# A nanobody against a streptococcal DHHA1 domain-containing protein

The surface covered by this nanobody had two parts: a β-strand near the target's N-terminus, and a helical face mixing hydrophobic and acidic side chains. The target was a DHHA1 domain-containing protein from Streptococcus, possibly just one domain of it.

Target sequence: AMSGIDATFVVSKNTQGYVSISARSRSKINVQRIMENMGGGGHFNLSAAQIKDLTVAEVTRKLNQEIIDEVIKKEEVIVE

Starting nanobody: QVQLVESGGGLVQPGGSLRLSCAASGSIFSILLSGWYRQAPGKQRELVAHITSDGRTNYADSVKGRFTISRDNAKNTVYLQMNSLKPEDTAVYYCNELHLVDEGDDVHILRVYLSWGQGTQVTVSS

Predicted starting complex, target first:
Amino acid sequence: AMSGIDATFVVSKNTQGYVSISARSRSKINVQRIMENMGGGGHFNLSAAQIKDLTVAEVTRKLNQEIIDEVIKKEEVIVE
Amino acid sequence: QVQLVESGGGLVQPGGSLRLSCAASGSIFSILLSGWYRQAPGKQRELVAHITSDGRTNYADSVKGRFTISRDNAKNTVYLQMNSLKPEDTAVYYCNELHLVDEGDDVHILRVYLSWGQGTQVTVSS
């Protein structure tokens, strides 16, 4: 079952040749920061980006790395 | 969905070693990241180590040179080899995995899940 999905990203190429990403979070994953790092923006749980001059494969690879980085940041805690 | 089960914890003397295992079962998806975290009583959970799908590793400064993370993809299992253990390593150790499902052909629908295990106790004491 797909219950427990933390975030969903829809990646597609539009007729203008840009790669569009729309992002929705169901948890505390900060899709706004992920999309800002991809050149877009939005809100904590609903964000988007459009990328020129990269293929869907290249965008997907960059997106996967940004998702990894955000999860690492979220799960790190500094005790003081 | 994926279930993660940690094992290999226990009581060990300072300077000893333990090998933790994190076995994944259920619907196996692409794995972007596997990690080990630990939480001592009254403290926040902290990163110990992580390993990416292509094998790149990172460690907390407090464990560098003593702990090694590795993955056996054939067994869907991530390990944490813990050497030269110290009392300050005492904690409940949790594994997690970031899974990716890519649905679609012309339109990629990427769904991500962060799964956690139940934890295994490691106690380092004389």

Numbering is sequential along each chain and follows no antibody scheme. Every structure and binding change here was predicted by computation, not observed.

Initially, the binder's CDR3 paired backbone to backbone with the target strand between Asp6 and Val11, while CDR1, CDR2 and framework residues covered the helical face. Each mutant was made from the best design so far, the incumbent, and compared with it.

## Leu98Lys/Leu114Ser

Binder Leu98 packed on target Ile68 and Val71; binder Leu114 also touched Val71 and made a backbone hydrogen bond to target Asp6. For this mutant, predicted binding was diminished. Lys98 formed a salt bridge with target Asp6 and Ser114 bonded to the target's Gly4 backbone, but these polar gains probably did not repay the lost hydrophobic packing.

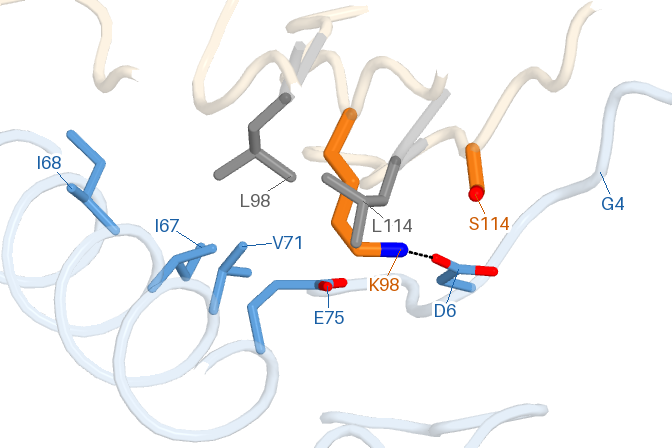
Leu98Lys/Leu114Ser near target Asp6, Ile68 and Val71, with old side chains gray, new ones orange and target residues blue. In every panel, a dashed line is a polar contact in that particular model; only those that persist from model to model count as bonds in the text.

## Val107Gly/Tyr113Trp

In CDR3, Val107 rested on target Ser12, and Tyr113 on target Gly4 and Ile5. The variant was predicted to be affinity-enhancing and became the incumbent. Trp113 covered target Ile5 and Asp6, Gly107 only grazed target Val11, and binder His108 and Ile109 gained packing along the strand. Either the larger ring or a more flexible loop may have helped.

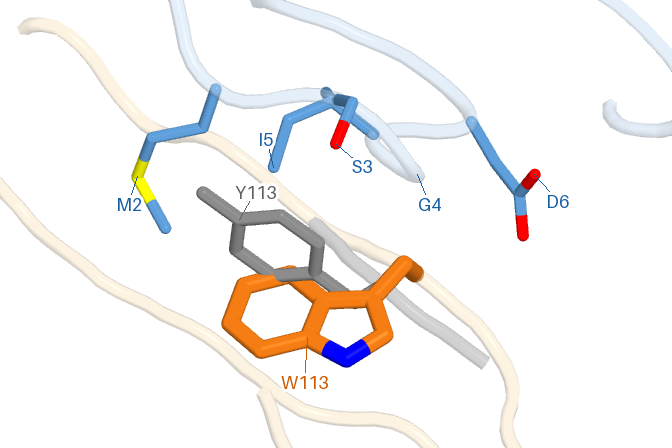
Tyr113Trp beside target Gly4, Ile5 and Asp6.

## Thr52Asn/Leu114Asn

CDR2 Thr52 hardly reached target Ile68, while Leu114 now bonded to target Asp6 and lay against Glu75. The mutant complex was modelled as looser than the incumbent's. Asn52 only brushed target Ile72. Asn114 hydrogen-bonded to target Gly4 and Asp6, but binder Arg45 lost its salt bridge to target Glu75, perhaps outweighing that gain.

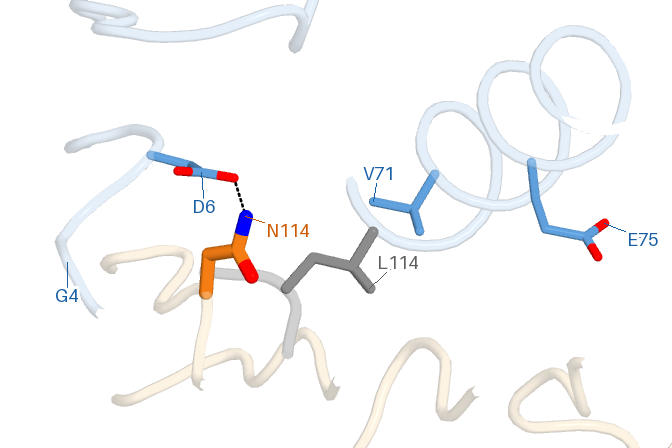
Leu114Asn among target Gly4, Asp6, Val71 and Glu75.

## Thr52Phe/Val112Leu

Thr52 offered little contact, whereas binder Val112 paired with the backbone of target Asp6 and Ala7 and packed on Ala7 and Ile67. One would expect this variant to bind much more weakly than the incumbent. Phe52 met target Ile72, and Leu112 kept the pairing but exchanged target Ile67 for Ile29. The binder shifted and its Leu33 left the helix, suggesting that the added bulk fitted poorly.

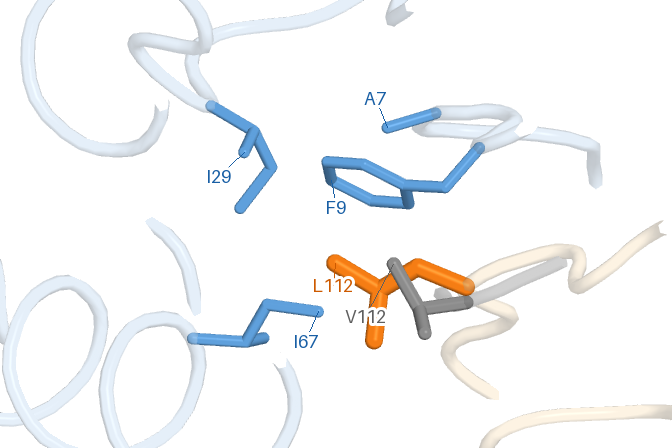
Val112Leu among target Ala7, Phe9, Ile29 and Ile67.

## Leu33Gly/Leu100Met/Ile109Gly/Leu114Phe

Binder Leu33 packed on target Val71 and Ile72, Leu100 grazed target Asn64, Ile109 covered target Val10, and Leu114 met target Asp6 and Glu75. Against the incumbent, the mutant showed a large loss of predicted affinity. No reliable pose emerged. Glycine removes packing and loosens the backbone, so the glycines were plausible culprits.

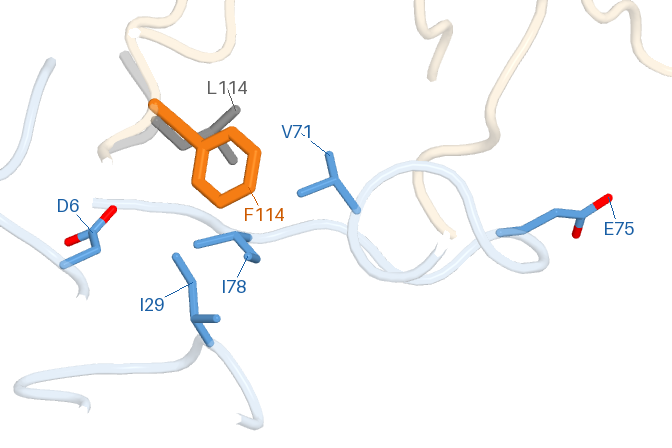
Leu114Phe with target Asp6, Ile29, Val71 and Glu75.

## Leu100Ala/Leu114Phe

Binder Leu100 scarcely touched target Asn64, and Leu114 contacted target Asp6 and Glu75. Predicted binding was about preserved, and the incumbent stayed. Ala100 made no lasting contact, while Phe114 kept the backbone bond and reached target Lys28, Ile29 and Val71. Phenylalanine was thus tolerated here and was unlikely to explain the previous result alone.

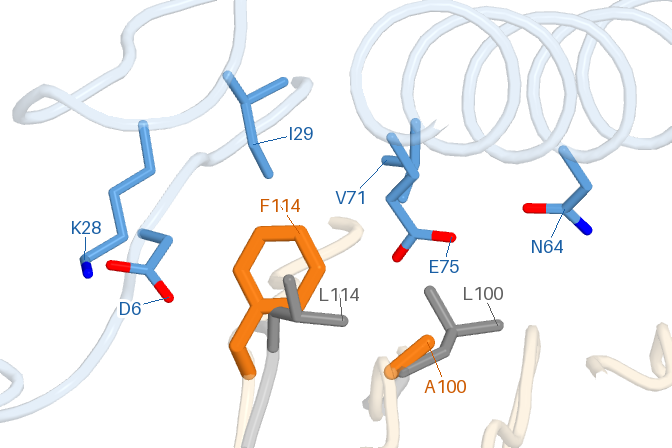
Leu100Ala/Leu114Phe with target Lys28, Ile29, Asn64 and Val71.

## Leu110Tyr/Trp113Tyr/Leu114Glu

Binder Leu110 paired with the backbone of target Phe9, Trp113 covered target Ile5 and Asp6, and Leu114 lay against target Glu75. The prediction marked this variant as strongly affinity-lowering. In a shifted pose, Tyr110 added packing on target Val11 and Thr60, and Tyr113 covered target Gly4 and Ile5. Glu114 formed a salt bridge with target Lys28 but sat near Glu75, where like charges probably repelled.

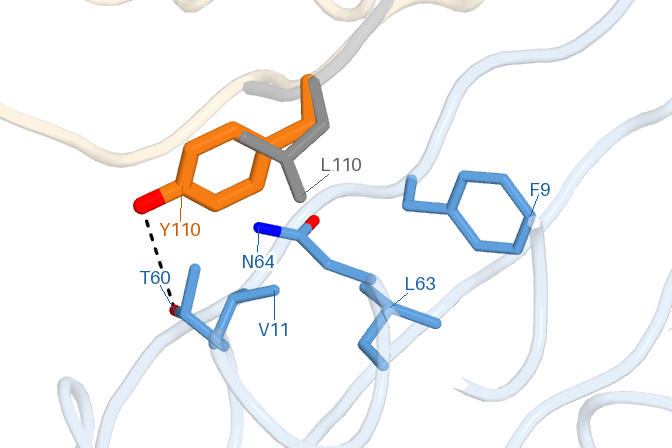
Leu110Tyr near target Phe9, Val11 and Thr60.

## Leu32Ile/Leu114Ile

CDR1 Leu32 spanned target Asn64 and Ile68, and Leu114 met target Asp6 and Glu75. The resulting complex was predicted to be looser than the incumbent's. Ile32 retained only target Ile68, and Ile114 packed on target Val71, which binder Leu33 lost. Side-chain shape apparently mattered even with hydrophobicity conserved.

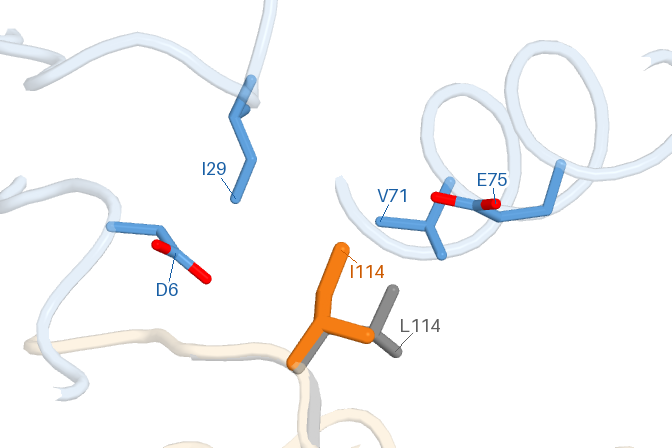
Leu114Ile near target Asp6, Val71 and Glu75.

## Thr52Asn/Trp113Tyr/Leu114Asn

Binder Thr52 skimmed target Ile68, Trp113 covered target Ile5 and Asp6, and Leu114 touched target Asp6 and Glu75. This variant would be expected to bind more weakly than the incumbent. The pose moved, with Asn52 on target Ile72, Tyr113 on target Ile5 and Asn114 bonded to target Gly4 and Asp6. Restoring tyrosine did not rescue the asparagine pair.

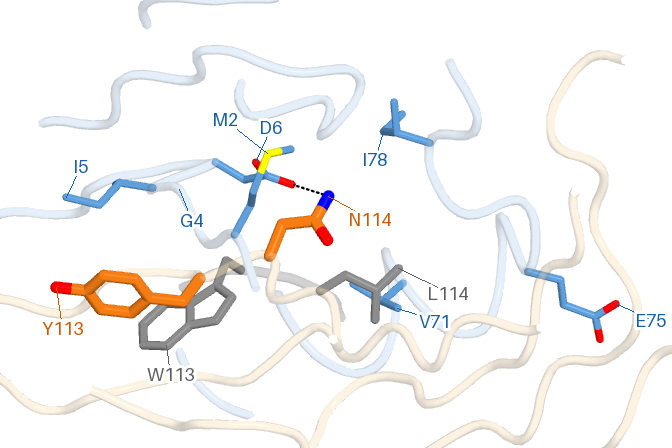
Trp113Tyr/Leu114Asn beside target Gly4, Ile5 and Asp6.

## His50Met/Glu103Val/Gly107Leu/His108Tyr

Binder His50 packed on target Ile72, Glu103 and Gly107 grazed target Met2 and Val11 respectively, and His108 paired with Val11. Compared with the incumbent, computed affinity fell steeply. Val103 made no stable contact, but Met50 added target Glu75, Leu107 reached target Ser12, and Tyr108 added target Val56. Binder Arg45 lost its salt bridge and Arg111 its strand packing, though the contacts do not clearly explain so large a drop.

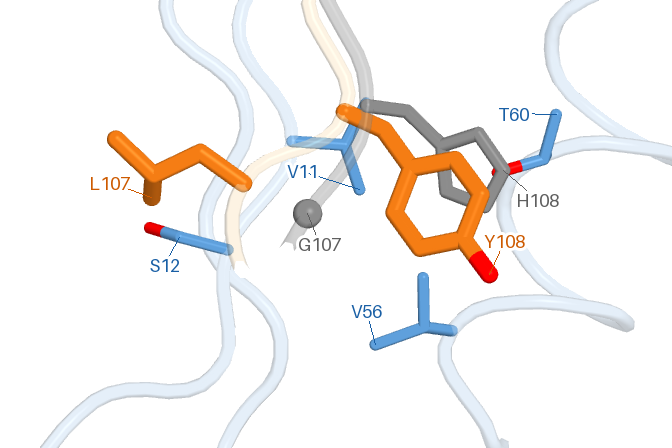
Gly107Leu/His108Tyr near target Val11, Ser12 and Val56.

## Leu32Phe/Leu100Val/Ile109Thr

Binder Leu32 lay on target Asn64 and Ile68, Leu100 just reached Asn64, and Ile109 packed on target Val10. For this mutant, modelled binding was diminished. Phe32 added target Ile67, Val100 lost touch, and Thr109 stayed on Val10. Binder Arg111 traded strand packing for a salt bridge with target Asp6 but approached target Arg26, possibly a poor exchange.

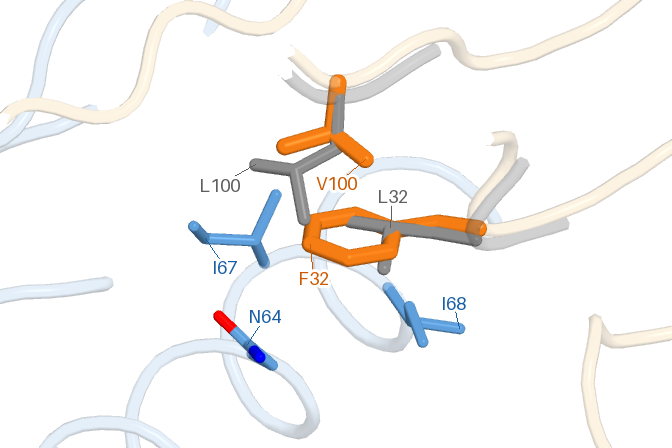
Leu32Phe/Leu100Val near target Asn64, Ile67 and Ile68.

## Leu110Arg/Trp113Pro

Binder Leu110 paired with target Phe9, and Trp113 rested on target Ile5 and Asp6. The variant was computed to be strongly affinity-lowering. Arg110 kept its backbone bond, but Pro113 hardly touched Ile5, and binder Val112 lost its backbone bond to Asp6. Proline lacks an amide hydrogen and restricts the backbone, so it may have distorted the strand pairing.

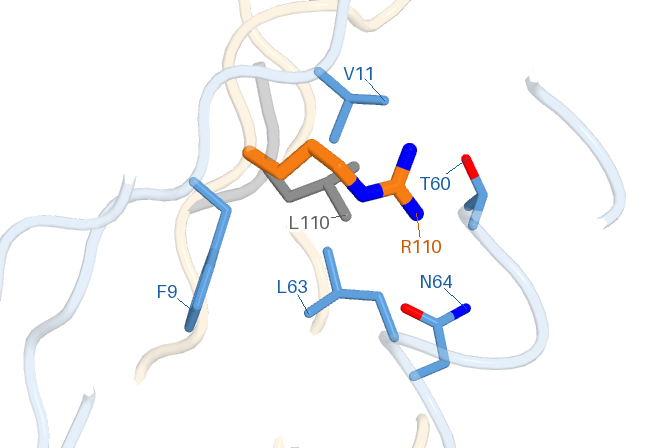
Leu110Arg near target Phe9, Thr60 and Leu63.

## Ser30Ile/Thr52Asn/Asp54Arg/Leu114Asn

Binder Ser30 and Asp54 had no persistent contacts, Thr52 skimmed target Ile68, and Leu114 met target Asp6 and Glu75. This complex was predicted to be tighter, and the mutant became the incumbent. In a shifted pose, Ile30 packed on target Ile68, and Arg54 lay on target Ile72 and formed a salt bridge with Glu76. Asn52 hydrogen-bonded to target Glu75 and Glu76, and Asn114 to the target's Gly4 backbone.

The two asparagines alone had lowered predicted binding, so adding Ser30Ile/Asp54Arg made the difference. That pair probably suited the helix by supplying hydrophobic cover and turning a negative charge positive near acidic residues.

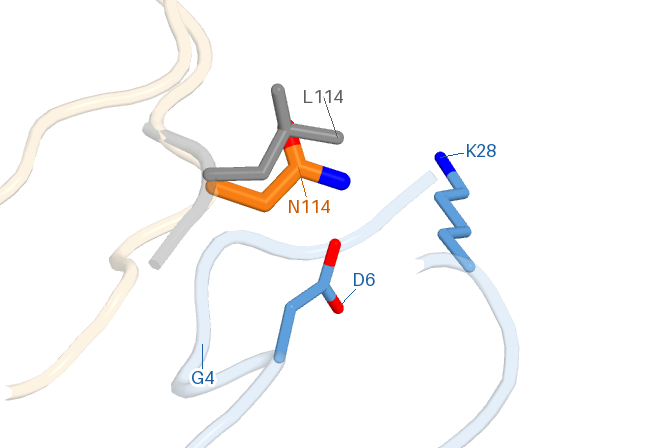
Leu114Asn near target Gly4, Asp6 and Lys28, with the old binder laid onto the new pose.

## Arg56Asn/Leu110Tyr/Trp113Tyr

In the new incumbent, Arg56 touched target Glu76, Leu110 packed on target Phe9, Thr60 and Leu63, and Trp113 covered target Gly4 and Ile5. One would expect this variant to bind more tightly, and it was carried forward. Asn56 lost contact, Tyr113 kept target Ile5, and Tyr110 lay on target Thr60 and Asn64 while still pairing with Phe9. Binder Phe29 and Leu33 gained helix packing, which may explain the improvement. Both tyrosines had earlier accompanied Leu114Glu, so that loss probably reflected the glutamate or the different background.

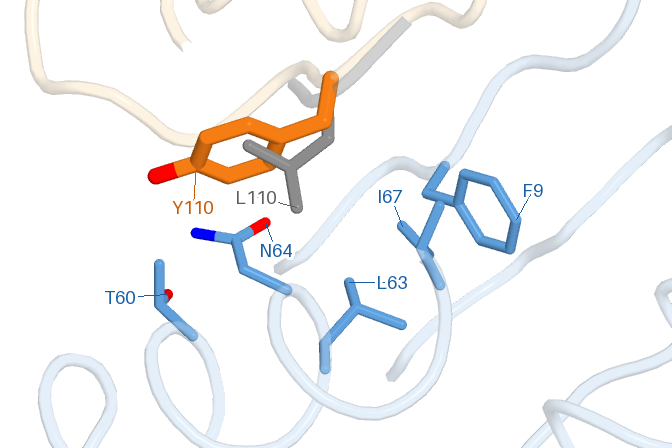
Leu110Tyr near target Phe9, Thr60 and Asn64.

## Val112Gln/Tyr113Met

Binder Val112 paired with and packed on target Asp6 and Ala7, while Tyr113 covered target Ile5. Relative to the incumbent, the mutant showed a large predicted loss of affinity. It could not be placed with confidence. As with leucine earlier, position 112 may have lacked room for a longer side chain, though neither substitution was tested alone.

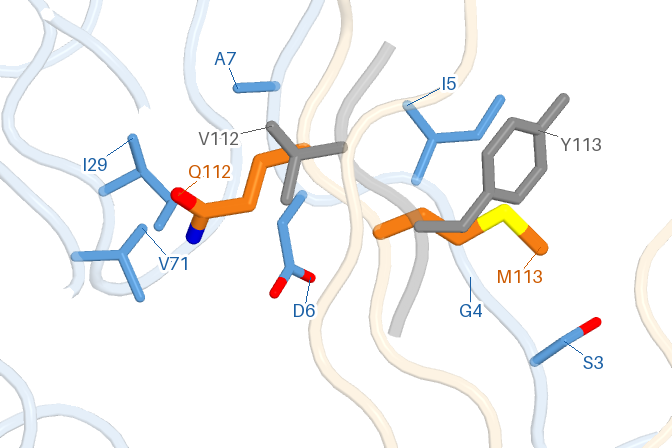
Val112Gln/Tyr113Met laid onto the earlier design's pose, near target Ile5, Asp6 and Ala7.

## His50Leu/Asn52Phe/Leu98Arg

Binder His50 and Asn52 both hydrogen-bonded to target Glu75, and Leu98 lightly touched target Asp6, Ile29 and Ile78. Predicted binding for the mutant was diminished. Leu50 packed on target Val79 and Phe52 on target Glu75 and Glu76, but neither side chain can hydrogen-bond. A new salt bridge from Arg98 to target Glu75 apparently did not compensate.

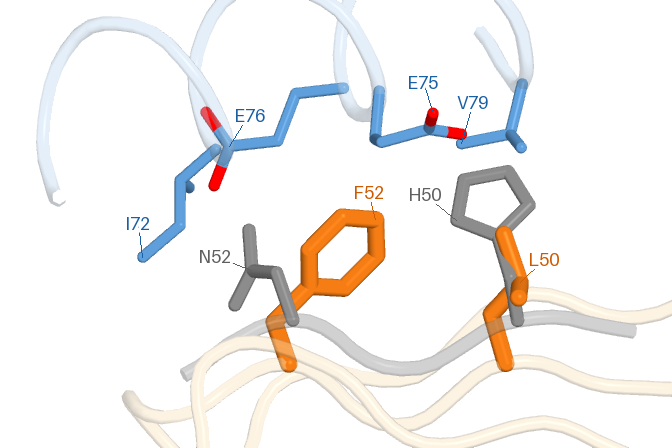
His50Leu/Asn52Phe near target Glu75, Glu76 and Val79.

## Phe29Leu/Leu32Gly/Gly107Asp

Binder Phe29 packed on target Asn64, Leu32 covered target Ile68 and Val71, and Gly107 had no regular partner. The variant was modelled as strongly affinity-lowering. All three new residues made only glancing contacts, and binder Tyr37 and Leu47 let go of target Val79. Shrinking the CDR1 side chains probably undermined the hold on the helix.

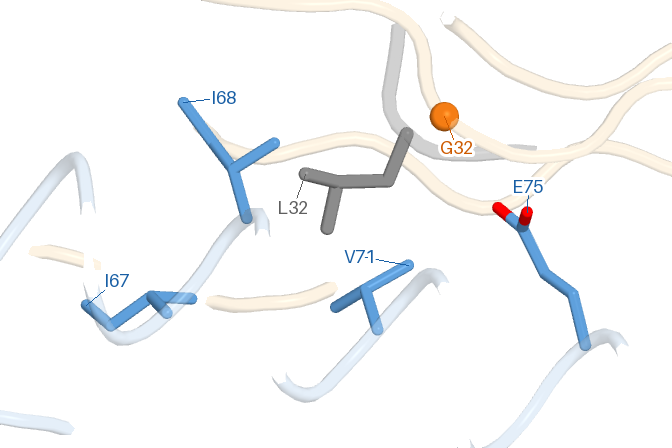
Leu32Gly near target Ile68, Val71 and Glu75.

## Leu33Asp/Gly107Gln

Binder Leu33 nestled against target Val71, Glu75, Ile78 and Val79, while Gly107 lacked a steady contact. The complex was predicted to be looser than the incumbent's. Asp33 kept only Val71, and Gln107 brushed target Val10 and Val11. A carboxylate likely suited neither the hydrophobic patch nor the nearby target Glu75.

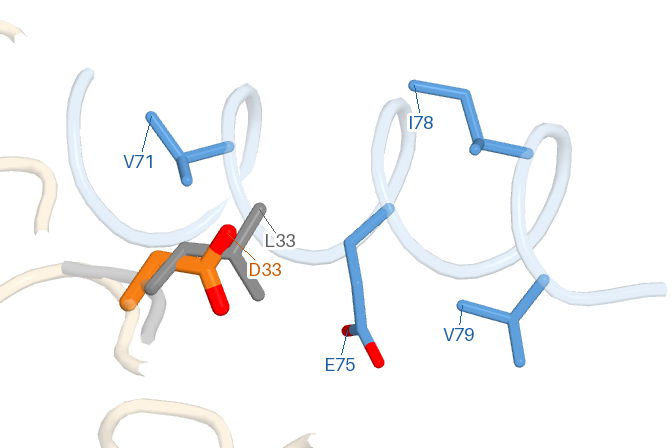
Leu33Asp among target Val71, Glu75, Ile78 and Val79.

## The resulting design

The best design was the incumbent produced by Arg56Asn/Leu110Tyr/Trp113Tyr. It differed from the start by Ser30Ile/Thr52Asn/Asp54Arg/Arg56Asn/Val107Gly/Leu110Tyr/Leu114Asn, with Tyr113 restored. Its predicted binding was far better than the starting nanobody's, and its interface was modelled with confidence.

Final nanobody: QVQLVESGGGLVQPGGSLRLSCAASGSIFIILLSGWYRQAPGKQRELVAHINSRGNTNYADSVKGRFTISRDNAKNTVYLQMNSLKPEDTAVYYCNELHLVDEGDDGHIYRVYNSWGQGTQVTVSS

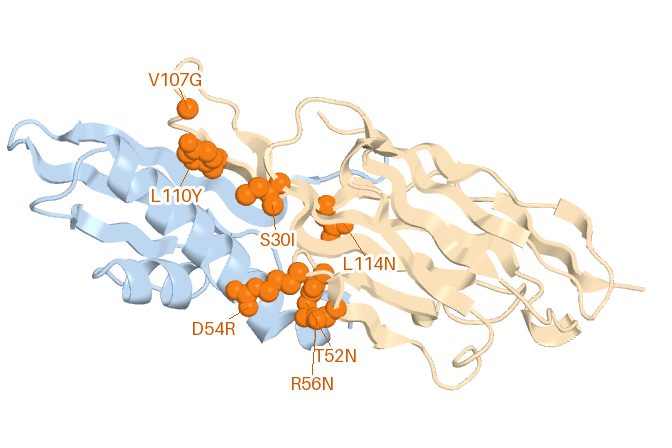
The final complex, with the target pale blue, the binder pale orange and side chains differing from the start as orange spheres.

## What this target wants from a binder

Along the target strand, the predictions favored intact backbone pairing through binder His108, Tyr110, Val112 and Asn114, with a compact valine at 112 and an aromatic ring at 113 over target Ile5. On the helical face, they favored hydrophobic binder residues at 29, 30, 32 and 33, covering target Asn64, Ile68, Val71, Ile78 and Val79. The acidic residues suited polar partners: binder His50 and Asn52 hydrogen-bonded to target Glu75, and binder Arg54 finally formed a salt bridge with target Asp69.

The predictions disfavored mutants with glycine at binder positions 32 or 33, acids at 33 or 114, longer side chains at 112, proline at 113, or a positive charge at 98. Since mutations always came in groups, these preferences remained inferences about combinations.